Researcher: The target is an NLPC/P60 domain-containing endopeptidase from an uncultured Caudovirales phage.

Target sequence: MDAPLPQWAEQYVGIPYLTHGRDRAGADCWGLIEMIQAEQLGALWPKYEGADWFKGQKPMLIGRDAVLHAAKFNPVTMEEAKLGDGILIRMRGYPFHVGLVLAPGWMIHTLEGVGSCIEDYRSMLWRDRLTGFYRYDA

Starting minibinder: MLKPNKDGEVILTVKFRKKGTNIIIRPHGLVPKDKKYQKTSEKAIEEKIEELKKELGPEWEPLSYGITDDFDL

This is the structural model for those sequences.
Amino acid sequence: MDAPLPQWAEQYVGIPYLTHGRDRAGADCWGLIEMIQAEQLGALWPKYEGADWFKGQKPMLIGRDAVLHAAKFNPVTMEEAKLGDGILIRMRGYPFHVGLVLAPGWMIHTLEGVGSCIEDYRSMLWRDRLTGFYRYDA
Amino acid sequence: MLKPNKDGEVILTVKFRKKGTNIIIRPHGLVPKDKKYQKTSEKAIEEKIEELKKELGPEWEPLSYGITDDFDL
Repeated sequence: MDAPLPQWAEQYVGIPYLTHGRDRAGADCWGLIEMIQAEQLGALWPKYEGADWFKGQKPMLIGRDAVLHAAKFNPVTMEEAKLGDGILIRMRGYPFHVGLVLAPGWMIHTLEGVGSCIEDYRSMLWRDRLTGFYRYDA
Repeated sequence: MLKPNKDGEVILTVKFRKKGTNIIIRPHGLVPKDKKYQKTSEKAIEEKIEELKKELGPEWEPLSYGITDDFDL
């Protein structure tokens, strides 16, 4: 592991998955990142302003594209990715899925039935599901 | 994309803790399905855990594992 995982990361592991959750009692994929960004990284990632983005309505193109195009997200390569960058991930059953880079090669994200966890995004399970890395320009 | 399992493999997920901390990661590997599913797969699991441990380094210790054949997460 080229760079160490942040010491604070341990407090975000094992948070139960909860649709629309945004706290330690439960979080969904975006809510987990919002919490970490605000609490540890000093970045206020944009919230989904419409309720229809959070509820899994017709949102995959709308939610993902609206966030990425309307906010100051800049694409970066996997090789450039660093602590605080977002990862878009293709997953069945999710309108879109996102993770947060904690260190080169390592992300934190949350999965239904698992909760929040730190995973190797270069592994055989994830590497072909990554659709992009993005850096927020506050 | 992870290739769909057609030829008798399952996904092994292993929780590792960084020694002296509560930082937990869950790397994944593929292991062969056992026809009987009870006995010989334990050896394959142990071998894969050791392989993952070598890749991660000595500061990581295994805690637990899980198996799934659902490649469409």

Modeller: All the structures and binding outcomes here are predictions, with no experimental measurements behind them.

Researcher: What happens on changing the binder's arginine 26 to valine, in its second strand?

Modeller: Predicted affinity decreases. Neither the starting design nor this mutant can be placed reliably on the target, so contacts cannot explain the difference. Arg26 stays.

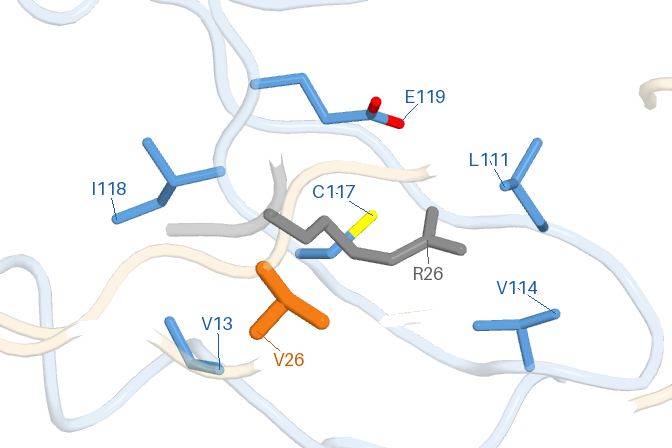
Arginine 26 to valine, with the old side chain gray, the new one orange and target residues, including Cys117, Ile118 and Glu119, blue. Each close-up shows one of several predicted models, with close polar atoms joined by dashes; the discussion ignores those that don't recur across predictions.

Researcher: And leucine 2 to phenylalanine, in a loop?

Modeller: That replacement is predicted to be helpful. The binder now takes up a credible position, with Phe2 against the target's Met124 and Leu125, so the ring may help settle it on this hydrophobic patch. This mutant becomes the parent sequence, the base for further replacements.

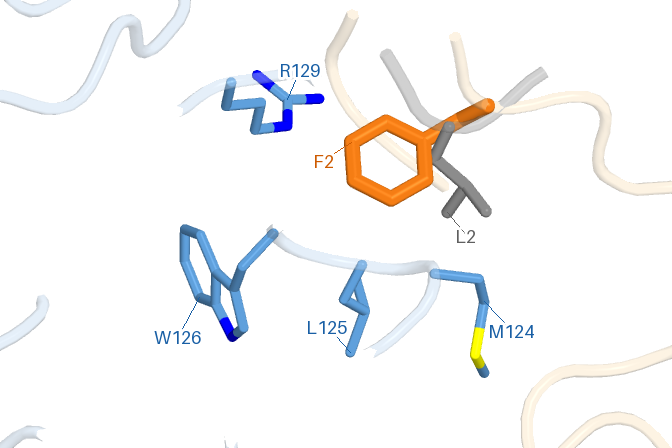
Leucine 2 to phenylalanine, with target Met124, Leu125, Trp126 and Arg129.

Researcher: What about isoleucine 24 to valine, in the second strand?

Modeller: The modelled interaction gets weaker. Ile24 only grazes the target's Val13 and Ile118, yet trimming one methyl group leaves the binder's placement uncertain. Such light contacts hardly explain the loss. Ile24 is kept.

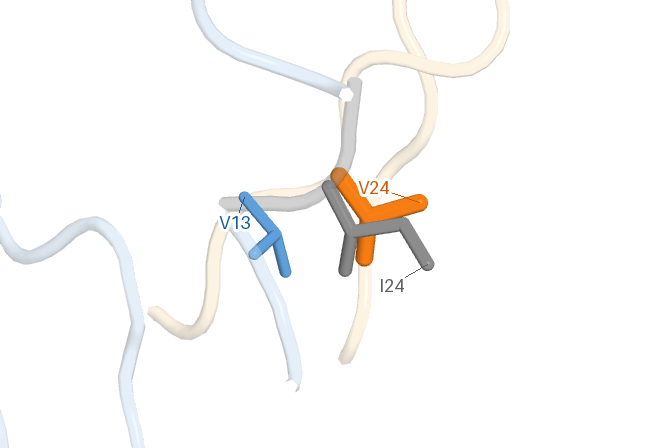
Isoleucine 24 to valine, with target Val13.

Researcher: Further along that strand, how does histidine 28 to tyrosine fare?

Modeller: It is predicted to be very harmful. His28 hydrogen-bonds to the target's Glu119 and rests against its Ser123 and Leu125. With tyrosine, no dependable binding arrangement emerges. Perhaps the longer side chain cannot make that hydrogen bond in the same space. The parent sequence stands.

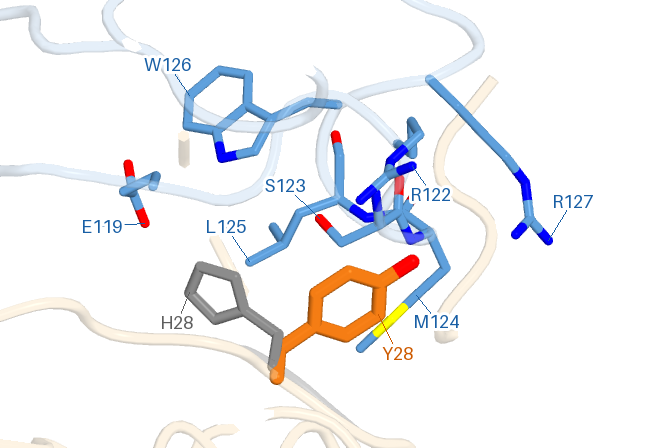
Histidine 28 to tyrosine, overlaid on the parent's pose, with target residues including Glu119, Ser123 and Leu125.

Researcher: Suppose phenylalanine 2 to lysine, isoleucine 24 to threonine and histidine 28 to tyrosine come together.

Modeller: Predicted affinity decreases sharply, and the mutant, which has no reliable placement, is set aside. Polar side chains replace the ring on the target's Met124 and Leu125 and the isoleucine near its Val13. Tyr28 is already very harmful alone in the predictions, so the share of the other two is unclear.

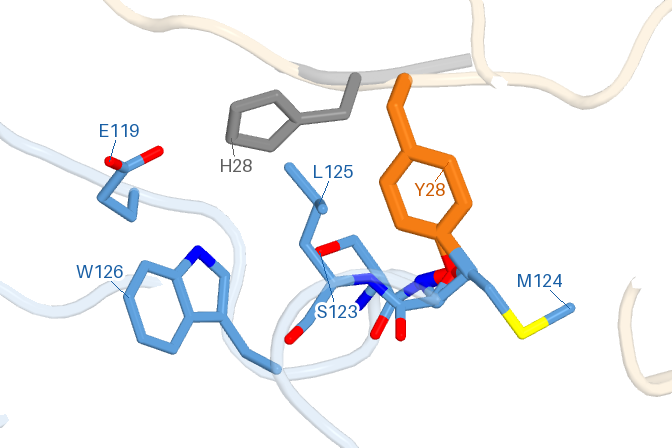
Histidine 28 to tyrosine, with target residues including Glu119, Met124 and Leu125.

Researcher: What does arginine 26 to phenylalanine do?

Modeller: The modelled interaction gets much weaker. In the parent sequence, Arg26 lies against the target's Cys117 and Glu119, forms a salt bridge with that glutamate, and shares a backbone hydrogen bond with target Ile118. The mutant cannot be positioned with confidence. An uncharged ring cannot form the salt bridge, which is a plausible cause. Arg26 remains.

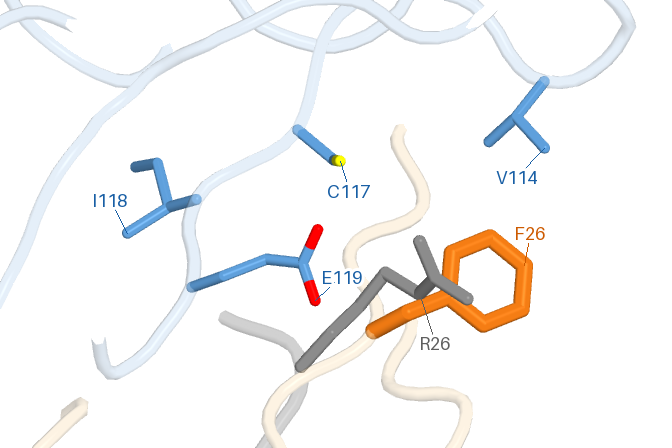
Arginine 26 to phenylalanine, with target Val114, Cys117, Ile118 and Glu119.

Researcher: How about isoleucine 23 to leucine, in the loop before that strand?

Modeller: Predicted affinity increases greatly. Ile23 touches the target's Gln7 and Glu10, whereas Leu23 sits against its Leu5, Ala9 and Glu10. The two side chains are the same size, but leucine branches farther from the backbone, which seems to let it reach the nonpolar Leu5 and Ala9. Leu23 joins the parent sequence.

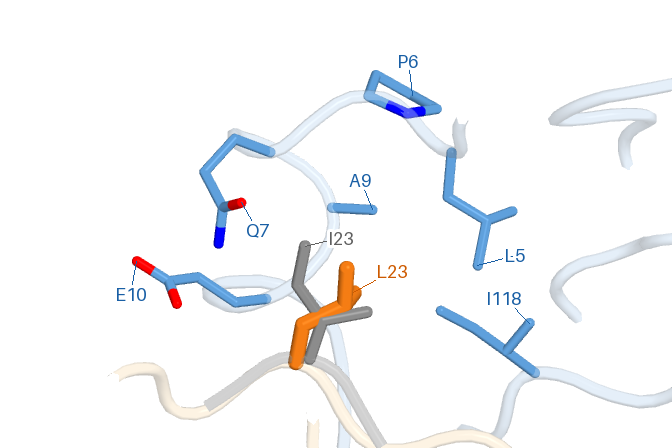
Isoleucine 23 to leucine, with target residues including Leu5, Gln7, Ala9 and Glu10.

Researcher: Take three loop replacements: asparagine 5 to histidine, lysine 6 to threonine and leucine 23 to phenylalanine.

Modeller: Together they are predicted to be very harmful, and none is kept. Binder positions 5 and 6 have no lasting contact with the target before or after. Phe23 still meets target Leu5, Ala9 and Glu10 and also reaches Ile118, so touching more residues need not mean fitting better. The ring may be too bulky, though its effect is not isolated.

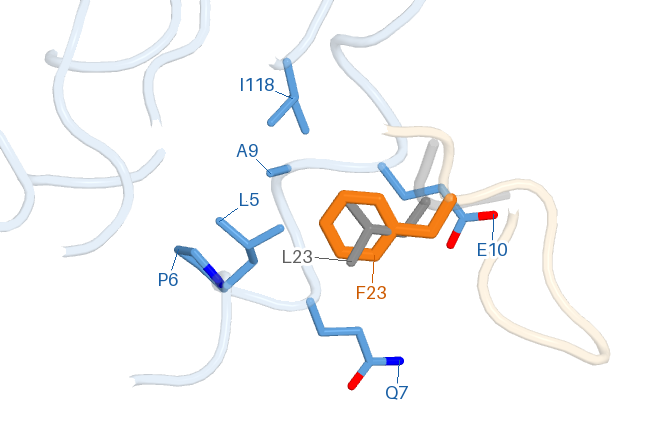
Leucine 23 to phenylalanine, with target residues including Leu5, Ala9, Glu10 and Ile118.

Researcher: What of proline 27 to valine in the second strand, with glycine 66 to threonine in the third?

Modeller: The modelled interaction gets stronger, and both are carried forward. Val27, like the proline, just brushes the target's Trp106, and position 66 makes no steady contact either way. Elsewhere, Leu23 gains a backbone hydrogen bond to target Glu10 and Arg26 reaches target Val114, while the binder's Phe71 loses a backbone hydrogen bond to target Arg129. Valine and threonine generally suit strands better than proline and glycine, so a firmer sheet could be the reason, but neither can be credited alone.

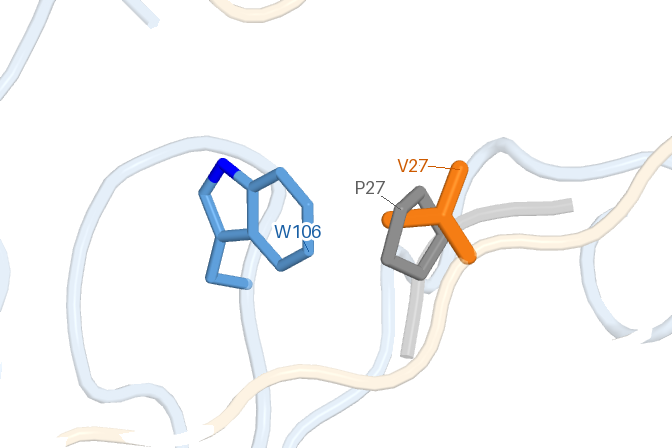
Proline 27 to valine, with target Trp106.

Researcher: At the binder's tail, what follows from aspartate 72 to phenylalanine and leucine 73 to phenylalanine?

Modeller: The pair is predicted to be harmless but brings no clear gain, so the parent sequence is unchanged. Position 72 trades a salt bridge with target Arg92 for contact with target Leu111. Position 73 still touches target Arg129, but gives up Trp126 and the backbone hydrogen bond to Arg92. The new hydrophobic contact may offset these losses.

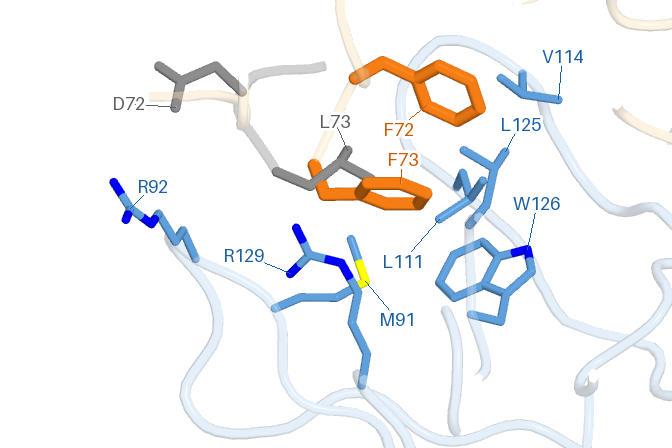
Aspartate 72 and leucine 73 to phenylalanine, with target residues including Arg92, Leu111, Trp126 and Arg129.

Researcher: And threonine 21 to leucine with leucine 23 to tryptophan, in the same loop?

Modeller: Predicted affinity decreases steeply, so both are dropped. In the parent sequence, Thr21 lies against target Gln7, and Leu23 against target Leu5, Ala9 and Glu10. The mutant has no trustworthy placement. Tryptophan may overfill the site, as suspected for phenylalanine, but Leu21 could also contribute.

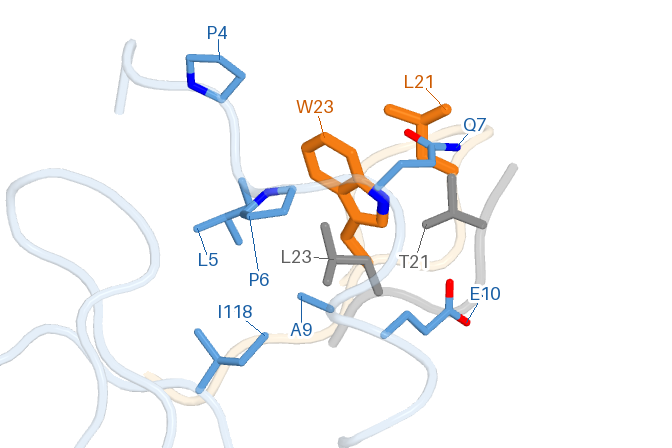
Threonine 21 to leucine and leucine 23 to tryptophan, with target residues including Leu5, Gln7, Ala9 and Glu10.

Researcher: Consider isoleucine 25 to glutamate, arginine 26 to histidine and tryptophan 60 to tyrosine, all in strands.

Modeller: This mutant is predicted to be very harmful and is not kept. Ile25 normally covers the target's Trp106 and Ile118, Arg26 pairs with its Glu119, and Trp60 leans on its Leu5. After the replacements, the binding arrangement is uncertain. A charge on a hydrophobic patch, a missing salt bridge and a smaller ring could each play a part.

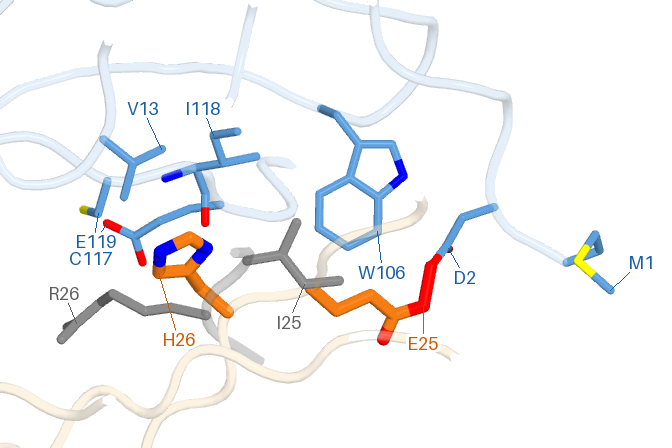
Isoleucine 25 to glutamate and arginine 26 to histidine, with target residues including Trp106, Ile118 and Glu119.

Researcher: What about methionine 1 to phenylalanine, arginine 26 to leucine and, in the helix, leucine 56 to isoleucine?

Modeller: The modelled interaction gets weaker, leaving the parent sequence as it is. Leu26 keeps the backbone bond to target Ile118 and the contacts with Cys117 and Glu119, but loses Val114 and the salt bridge. Binder position 1 stops grazing target Arg92 and Arg129, and position 56 leaves target Trp106 to brush the target's Met1. The binder's Phe2 and Phe71 both lose target Leu125, although Phe71 regains its bond to Arg129. The salt bridge is a likely factor among these many shifts.

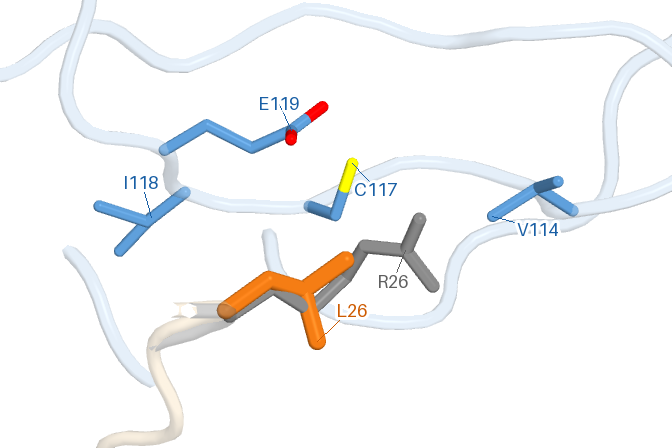
Arginine 26 to leucine, with target Val114, Cys117, Ile118 and Glu119.

Researcher: How do phenylalanine 2 to tryptophan and arginine 26 to histidine do together?

Modeller: Predicted affinity decreases, and neither is adopted. Trp2 contacts target Met124 where Phe2 contacts Leu125. His26 preserves the same contacts as leucine, again without target Val114 or the salt bridge. Elsewhere, Asp72 gains packing against target Arg92, while Thr21 loses it with target Gln7 and Leu73 with target Arg129. Histidine is shorter than arginine and mostly neutral, so probably a poor partner for Glu119, though Trp2 may matter too.

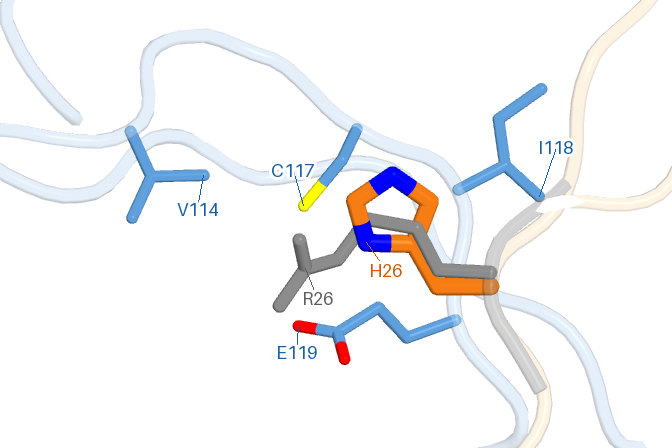
Arginine 26 to histidine, with target Val114, Cys117, Ile118 and Glu119.

Researcher: What about lysine 33 to tyrosine and lysine 35 to glutamate, both in a loop, plus leucine 56 to isoleucine?

Modeller: The combination is predicted to be helpful, and all three enter the parent sequence. The contacts do not show why. Positions 33 and 35 have no persistent target contact in either form, and position 56 loses target Trp106. Phe2 and Phe71 also come away from target Leu125, and Leu73 no longer packs against target Arg129.

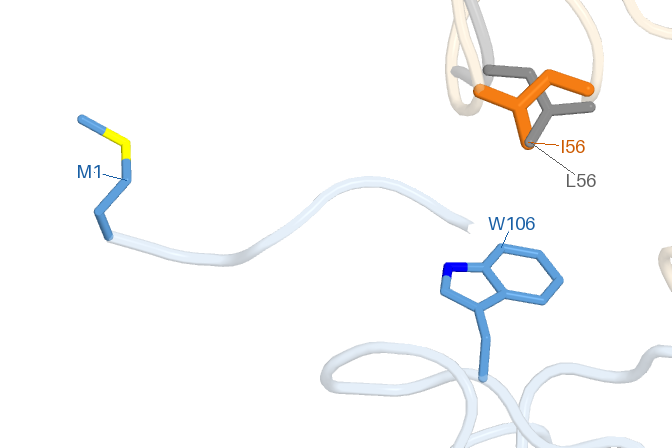
Leucine 56 to isoleucine, with target Met1 and Trp106.

Researcher: On this parent sequence, what does arginine 26 to phenylalanine do?

Modeller: The modelled interaction gets far weaker, so Arg26 stays. Phe26 retains the backbone bond to target Ile118 and still lies on Cys117 and Glu119, but the salt bridge is gone. His28 gains target Ser123, while the binder's loop loosens: Thr21 leaves target Gln7, Asn22 stops packing against target Glu10, and Leu23 loses its backbone bond to it. As a lone replacement, this supports the inference that packing cannot substitute for arginine's charge.

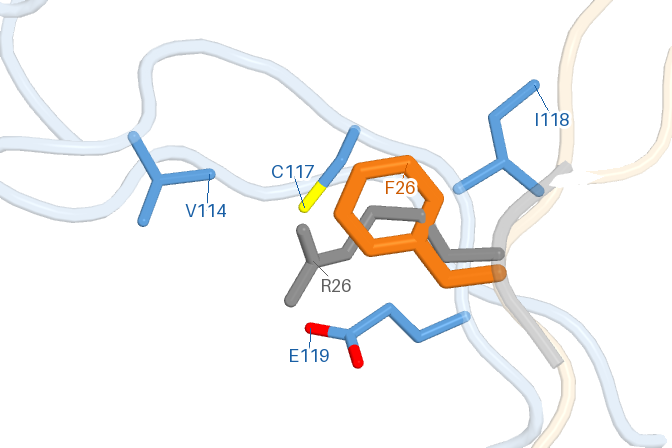
Arginine 26 to phenylalanine, with target Val114, Cys117, Ile118 and Glu119.

Researcher: Which design is best overall?

Modeller: The one carrying Phe2, Leu23, Val27, Tyr33, Glu35, Ile56 and Thr66. Its predicted affinity is far above that of the start, and its interface is modelled with confidence.

Its sequence: MFKPNKDGEVILTVKFRKKGTNLIIRVHGLVPYDEKYQKTSEKAIEEKIEELKKEIGPEWEPLSYTITDDFDL

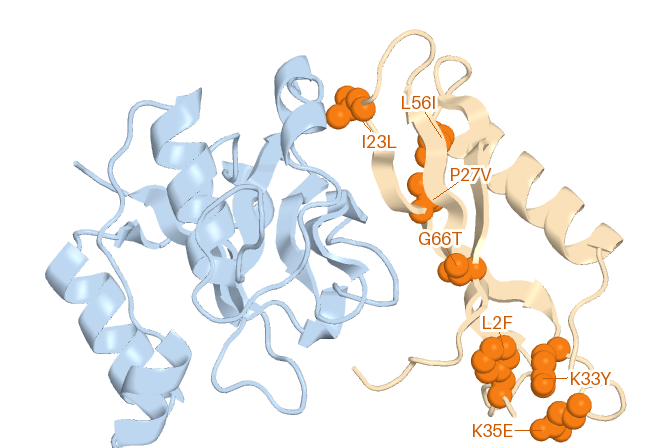
The whole final complex, with the target pale blue, the binder pale orange and side chains that differ from the start as orange spheres.

Researcher: So what does this target want from a binder?

Modeller: The predictions favor a strand that bonds backbone to backbone with target Ile118 and offers target Glu119 two partners, arginine at 26 and histidine at 28. Around them they favor hydrophobic side chains: Leu23 on the target's Leu5, Ala9 and Glu10, Ile25 on its Trp106 and Ile118, and Trp60 on its Leu5, although positions 25 and 60 are never varied alone. The binder's Ile11, His28 and Leu30 cover target Met124 and Leu125, and its more tolerant tail meets target Arg92, Trp126 and Arg129. Phenylalanine is preferred to leucine at 2, though its contact does not persist, and Val27 with Thr66 may help by supporting the sheet.

The predictions argue against uncharged side chains at 26, tyrosine at 28 and shortening Ile24. Less certainly, since the evidence comes from combined replacements, they also disfavor a negative charge at 25 and aromatic rings at 23.